Interviewer: A tryptophan on one helix sits in the middle of this site. The target is a DNA-binding MarR family transcriptional regulator from Pseudomonadota, and the binder is a 117-residue nanobody, numbered sequentially rather than by an antibody scheme.

Target: MHDGARLAAPEDRPLVCGDPTTCAGHGPDANCGDCGKGDVGNTLGLTVAILARRWAAHLDEVLAEAGFGVGQLAVLTLLQNRPAGLTQREAADLLAVSEAVMSTRTAALLSAGLVSRQTLIGDRRAHLLQITAEGRSAHDVWSKCLSCVQEQILESVGAEDLAVTQRTLEKIGAAVERLSEQEGRKLKPAPRRRPPAASGPRA

Starting nanobody: QLQLVESGGGLVQAGGSMRLSCAASGSIINVYMGWHRQAPGKQRELVAAIFNDVTSYDDSVKGRFTISRDNTKNTVYLQMNSLKVEDTAVYYCARLDFPGGKAYWYWGQGTQVTVSS

Predicted starting complex, target first:
């Protein structure tokens, strides 16, 4: 039964760094700028949301056979850059995910020994996550594999355009964070003031 | 039932070369594979890893050791050159899977490498 169907079994899916067939159909002339002329603000927000989903999904397919996701790799990348370690809350904040999502990601990494957990000196309730030697090796091979894919995605984009794009997205992100903070303050109760209960019943 | 069987170890003089082999009972395509070693009185440590021909090495072996694979034989190799006495250890073939999001390490039984001065 081996010849009758071209079945894409999980082990047959190509996870090949640098293989053009992994990146086929993404020519340098792909252009999302055809979207419109009017309300650039609305168009850009939707474009970013769709791109982020499609980009992450594509990278996850590269890692799917390993049983490893871009989310776990992001945690390894974060810890690789911070050898002193991070608490799980700090990591969740830096990756802009809930503590529940971060907990799921770290459980797999801890179970594999790619990350270790140590009690913080002087605060036994605080635990630092640190990347292990095994984690650095896994990060190295998986990130290099994904880098080949990402280079192909970005091959038509020059370094100056990437830098401008990154700065623009940082500005937009900061505005979103600022507006979200203002909205949170409006929804919270006003700071408590001592009521003028001094005129209340007295002895 | 996955099995990993190492072979190729033995006694070698410092400066010599040796090649280890790890035969897997299943496909090694899209699988994180590696070699670890454990010297007497020390913890097991990573030596080299491979994922779809992308490789990584511990600093102590870079330039001397080469990990490679043959997908048709489901075999991973470790070519060890310029061996030093401190390379003496039991070498283990390792595989890491994430079935259902949980990590599982599969280990071979190990092969002894002894480097004499």
């Amino acid at each position: 039964m081996h010849d009758g169907a071209r079945l894409a079994a999980p082990e047959d899916r190509p996870l090949v760094c640098g293989d053009p067939t992994t990146c086929a159909g993404h020519g340098p002339d792909a252009n999302c700028g055809d979207c419109g002329k009017g309300d650039v603000g609305n168009t850009l927000g939707l474009t970013v949301a769709i791109l982020a989903r499609r980009w992450a999904a594509h990278l996850d397919e590269v890692l799917a056979e390993a049983g490893f996701g871009v989310g776990q790799l992001a945690v390894l990348t974060l810890l690789q850059n911070r050898p002193a370690g991070l608490t799980q809350r700090e990591a969740a904040d830096l990756l802009a995910v809930s503590e529940a999502v971060m907990s799921t990601r770290t459980a797999a990494l801890l179970s594999a020994g790619l990350v270790s957990r140590q009690t913080l000196i002087g605060d036994r309730r605080a635990h630092l996550l640190q990347i292990t030697a095994e984690g650095r090796s896994a990060h190295d091979v998986w990130s290099k594999c994904l880098s080949c894919v990402q280079e192909q995605i970005l091959e038509s984009v020059g370094a100056e355009d990437l830098a401008v794009t990154q700065r623009t997205l940082e500005k937009i992100g900061a505005a979103v964070e600022r507006l979200s903070e203002q909205e949170g303050r409006k929804l919270k109760p006003a700071p408590r003031r001592r009521p003028p209960a001094a005129s209340g019943p007295r002895a | 039932q996955l099995q990993l069987v190492e072979s190729g170890g033995g006694l070698v003089q410092a400066g010599g070369s040796m090649r280890l082999s790890c035969a897997a009972s299943g496909s090694i395509i899209n699988v994180y594979m590696g070699w670890h070693r454990q010297a007497p009185g020390k913890q097991r440590e990573l030596v080299a890893a491979i994922f779809n021909d992308v490789t990584s090495y511990d600093d102590s072996v870079k330039g001397r050791f080469t990990i490679s694979r043959d997908n048709t034989k489901n075999t991973v190799y470790l070519q060890m050159n310029s061996l030093k006495v401190e390379d003496t250890a039991v070498y283990y073939c390792a595989r890491l899977d994430f079935p259902g999001g949980k990590a599982y390490w599969y280990w071979g039984q190990g092969t002894q490498v002894t480097v004499s001065s």

How do they meet?

Designer: Every structure and binding outcome here is predicted, not measured. That tryptophan is the target's W142, and the binder surrounds it with Y32 from CDR1, F51 from CDR2 and F98 from CDR3. Mutations are all in the binder, and each mutant is compared with the parent sequence, meaning the best design so far.

Interviewer: How does N30->H with F51->Q compare with the start?

Designer: It probably underperforms it. In the parent, N30 of CDR1 rests against target E65, while F51 covers target A66, V141, W142 and C145. The mutant has no reliable placement. Glutamine may be a poor substitute for a ring on that nonpolar patch, though either mutation could be responsible.

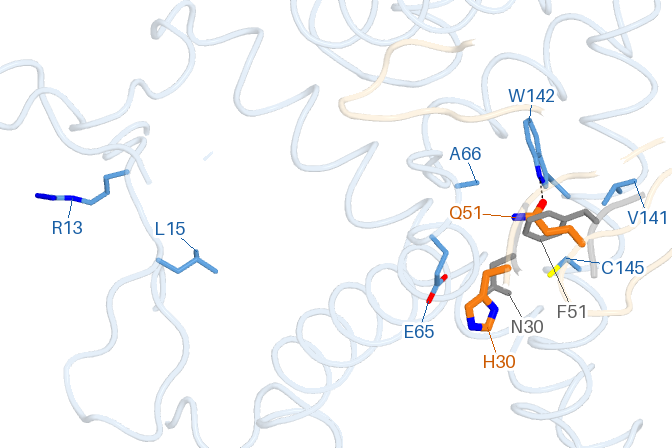
F51->Q and N30->H near target E65, V141 and W142, with old side chains gray, new ones orange and target residues blue. The close-ups each come from a single predicted structure, whose polar contacts are dashed; only those that persist from model to model count as bonds in the text.

Interviewer: If F51->W and N52->F were the only differences, would binding stay the same?

Designer: No, it is predicted to fall sharply, and no convincing complex forms. Tryptophan may be too large for the space F51 fills beside target V141 and W142. Its CDR2 neighbor N52 has no consistent target contact, so the contacts say little about that mutation.

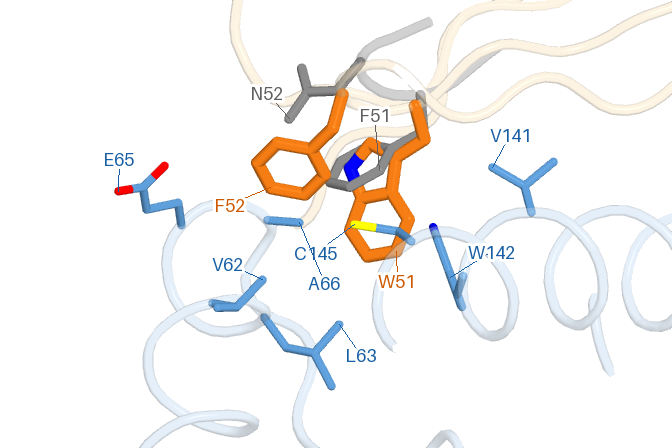
F51->W and N52->F beside target A66, V141, W142 and C145.

Interviewer: With F51->H and A103->G, is binding tightened or loosened?

Designer: Tightened, by the look of the prediction, and this becomes the parent sequence. H51 loses phenylalanine's contact with target A66 but still covers V141, W142 and C145, adding a hydrogen bond to W142. In CDR3, A103 lay against target S111 and A112, whereas G103 bonds to S111 through its backbone. Either new bond could contribute.

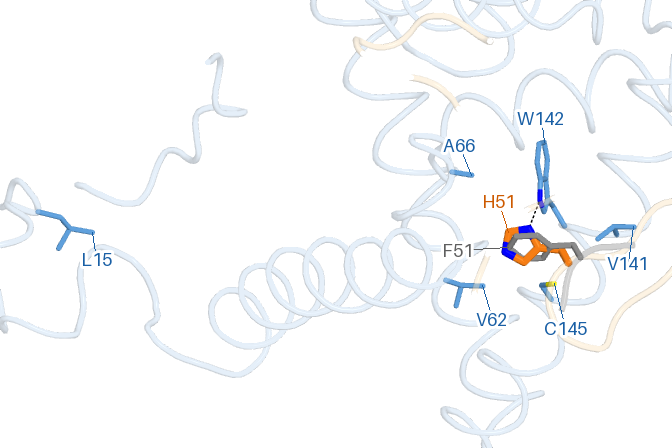
F51->H among target A66, V141, W142 and C145.

Interviewer: Are Y32->P and G101->D likely to harm binding?

Designer: Yes, the predicted harm is severe, leaving no dependable pose. Y32 lies across target A138, V141 and W142, and proline removes that ring while constraining the backbone. G101 in CDR3 only grazes target A108, but aspartate there could also alter the loop's shape.

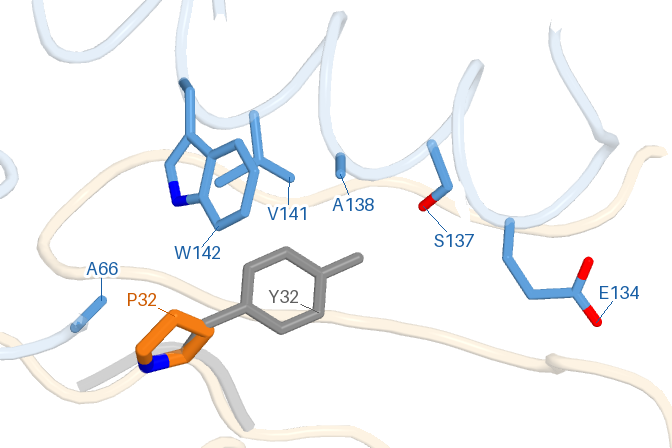
Y32->P laid onto the parent's pose, by target A138, V141 and W142.

Interviewer: I'm curious whether V54->I with F98->L holds the target more firmly.

Designer: No, less firmly in the model. I54 in CDR2 meets target V141, K144 and C145, just as valine does. F98 touches target A66, G67, F68, A108, A112 and W142, with a backbone bond to A66, but leucine keeps only F68. Elsewhere, binder W105 gains packing against target A112, and binder N30 loses it against E65. The missing ring seems the likelier cause.

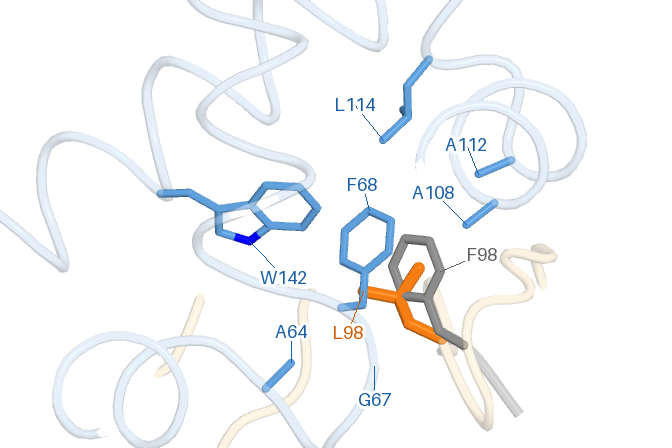
F98->L with target G67, F68, A108, A112 and W142.

Interviewer: How do you rate F98->I with G103->K against the parent sequence?

Designer: It probably does far worse, and it cannot be placed with confidence. Branched isoleucine may fail to reproduce the ring's broad contact around target F68. Lysine also puts a long, charged chain where glycine's backbone bonds to target S111.

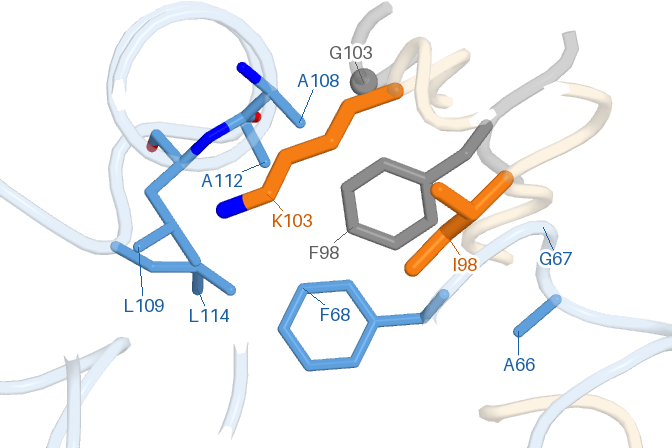
F98->I and G103->K laid onto the parent's pose, near target F68, A108 and A112.

Interviewer: Would binding remain the same with only H51->F and K102->T?

Designer: Yes, it is predicted to stay about the same, so the parent stands. F51 gives up the hydrogen bond to target W142, keeps the packing and reaches target L63, while framework L46 picks up target E134. Position 102 in CDR3 merely brushes target S111 either way. Both rings seem to suit position 51, which hints that its hydrogen bond is dispensable.

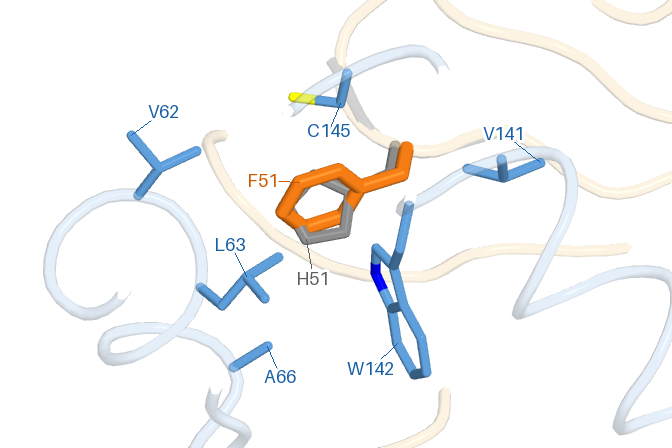
H51->F beside target L63, V141, W142 and C145.

Interviewer: Do N30->G and S56->D tighten or loosen the grip?

Designer: They loosen it greatly in the prediction, with no settled binding mode. S56 in CDR2 hydrogen-bonds to target D140, so aspartate there would plausibly bring two negative charges together. Glycine also removes the N30 side chain, which lies against target E65 and bonds to the backbone of V62.

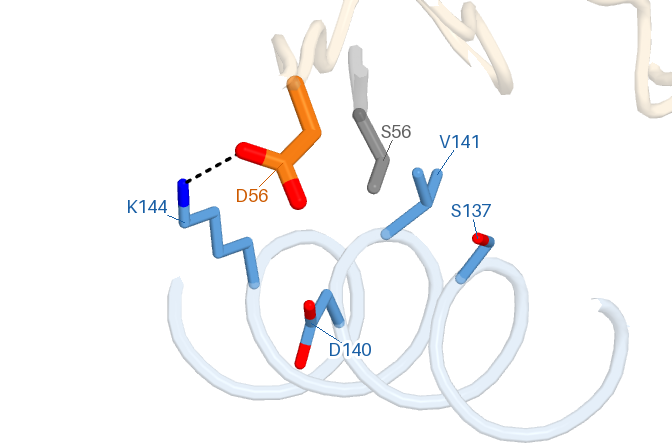
S56->D facing target S137, D140, V141 and K144.

Interviewer: Is G101->W with G103->A likely to be harmful?

Designer: Yes, it is expected to be very harmful, and no credible pose emerges. The parent's glycines sit by target A108 and S111, and replacing both may crowd or stiffen CDR3. The starting design accommodates A103, which casts suspicion on the tryptophan without isolating it.

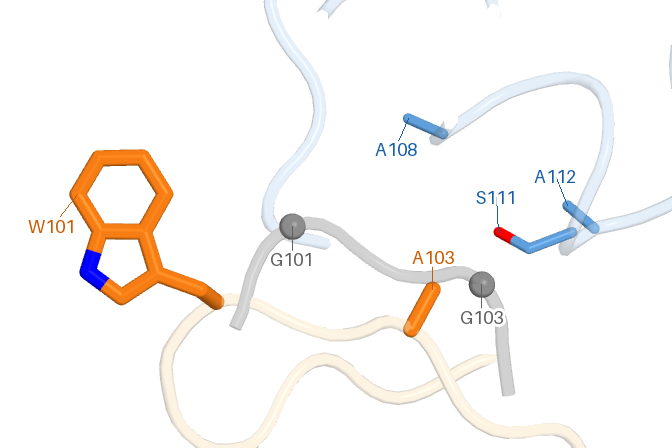
G103->A and G101->W laid onto the parent's pose, by target A108, S111 and A112.

Interviewer: Does Y32->F with G103->A leave the target more firmly bound?

Designer: No, far less firmly, as computed, and its position is uncertain. Phenylalanine keeps the ring that meets target A138, V141 and W142 but lacks the hydroxyl, and alanine may disturb the backbone bond to target S111. Y32 shows no hydrogen bond to the target in this parent, so the contacts don't explain so large a drop.

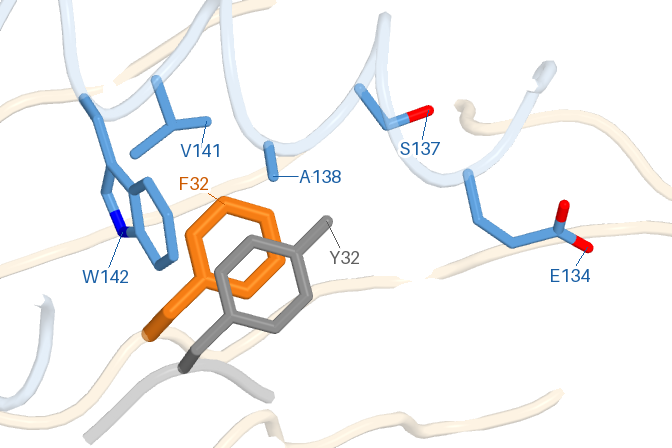
Y32->F near target S137, A138, V141 and W142.

Interviewer: Evaluate V31->N with Y32->V against the parent sequence.

Designer: It probably underperforms by a wide margin, without a trustworthy pose. V31 in CDR1 makes no lasting target contact. At 32, valine is presumably too short to span target A138, V141 and W142 as tyrosine does.

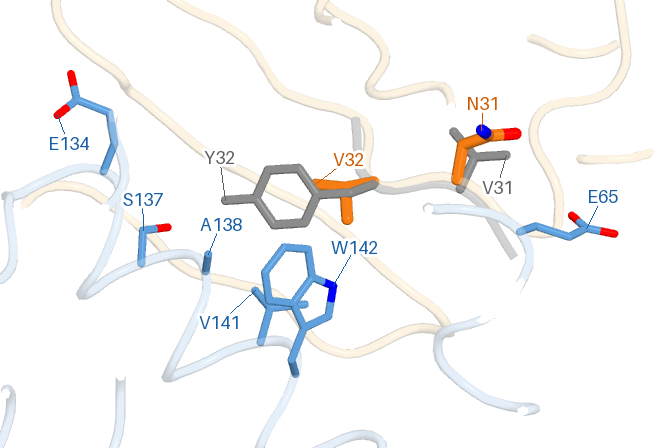
Y32->V and V31->N laid onto the parent's pose, near target E65, A138, V141 and W142.

Interviewer: If only L96->D and G103->L differed, would binding be unchanged?

Designer: No, modelled binding drops steeply, and the nanobody finds no clear seat. L96 in CDR3 lies against target A112 and L114, nonpolar neighbors that would offer a buried charge little compensation. Leucine at 103 may also upset the backbone bond to target S111.

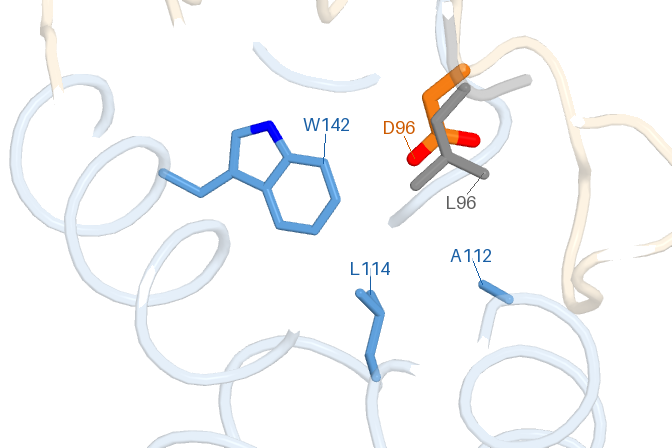
L96->D next to target A112, L114 and W142.

Interviewer: With V54->A and G103->Y, is binding tighter or looser?

Designer: Tighter, going by the prediction, and both mutations join the parent sequence. In place of glycine's bond to target S111, Y103 reaches target Q72, A108, A112 and W142 and hydrogen-bonds to the backbone of G69. A54 keeps target V141 and K144 but lets go of C145.

The surrounding contacts shift too. Binder L96 and F98 leave target A112, and F98 also leaves W142, while binder N30 and H51 gain bonds to the target backbone at E65 and A66, respectively. Tyrosine appears to take over part of F98's role and add a polar anchor, though the gain belongs to the pair.

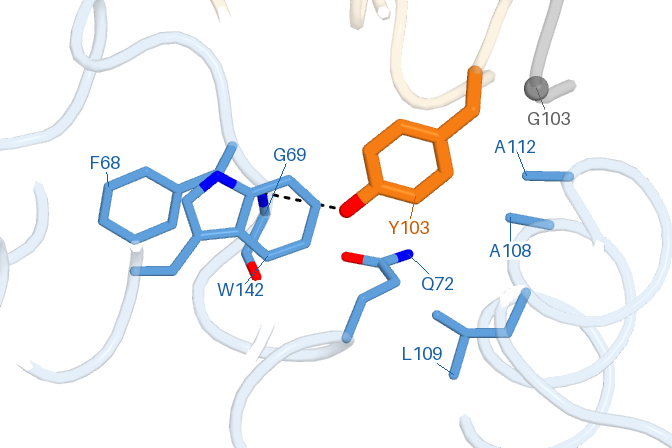
G103->Y among target G69, Q72, A108, A112 and W142.

Interviewer: Should Y32->A with S56->G be expected to hurt?

Designer: Yes, the predicted loss is large, and the nanobody sits differently. In the parent, Y32 bonds to target S137 and covers A138, V141 and W142, whereas alanine retains only W142. S56 bonds to target D140, but glycine just skims target K144, C145, S147 and C148. Losing both holds on this helix may be what lets the binder move.

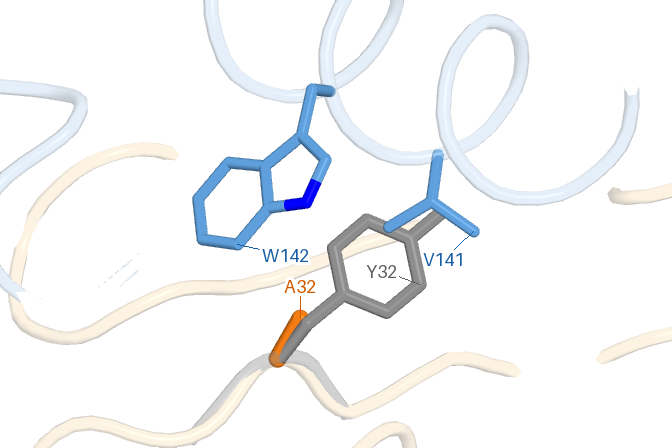
Y32->A by target V141 and W142, with the old binder laid onto the new pose.

Interviewer: I wonder whether F98->L with Y103->F binds more firmly than the parent sequence.

Designer: No, much less firmly, according to the model. L98 keeps target G67 and F68 but loses G69. F103 preserves tyrosine's packing and adds target L114, yet it has no hydroxyl to bond to G69. Binder Y32 gains packing against target S137. Both mutations withdraw from target G69, which suggests that this loop is an important anchor.

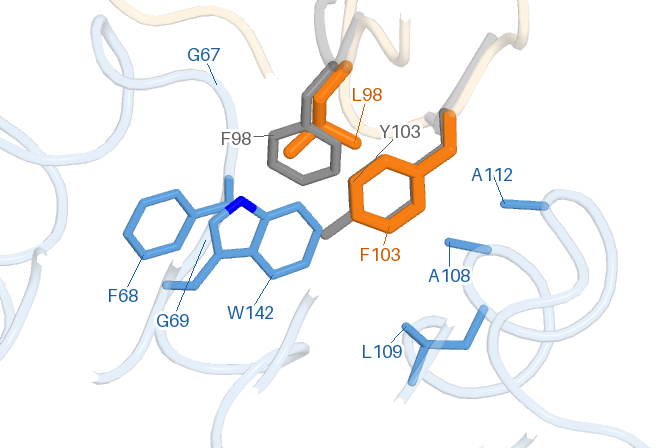
Y103->F and F98->L around target G67, F68, G69 and W142.

Interviewer: Which design ranks highest overall?

Designer: The one carrying F51->H, V54->A and A103->Y relative to the start. It is predicted to bind far better than the starting nanobody, with moderate confidence in the interface.

Its sequence: QLQLVESGGGLVQAGGSMRLSCAASGSIINVYMGWHRQAPGKQRELVAAIHNDATSYDDSVKGRFTISRDNTKNTVYLQMNSLKVEDTAVYYCARLDFPGGKYYWYWGQGTQVTVSS

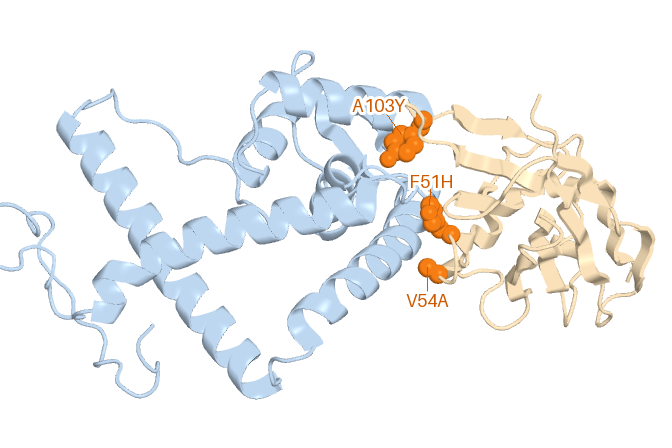
The whole final complex, with the target pale blue, the binder pale orange and side chains that differ from the start as orange spheres.

Interviewer: So what does this target want from a binder?

Designer: The predictions favor rings gathered around target W142 and the loop from G67 to G69. On the binder, that means tyrosine at 32, histidine or phenylalanine at 51, phenylalanine at 98, and tyrosine at 103 to reach the backbone of target G69. Around them, the favored design has a small nonpolar residue at 54, leucine at 96 against target L114, and serine at 56 bonded to target D140. Binder N30 and W105 add bonds to the target backbone.

Because the mutations come in pairs, each individual preference is an inference. With that caution, the predictions argue against replacing Y32, putting aliphatic chains at 98, using glutamine or tryptophan at 51, giving up glycine at 101, or placing an acid opposite target D140 or the nonpolar patch at target A112 and L114.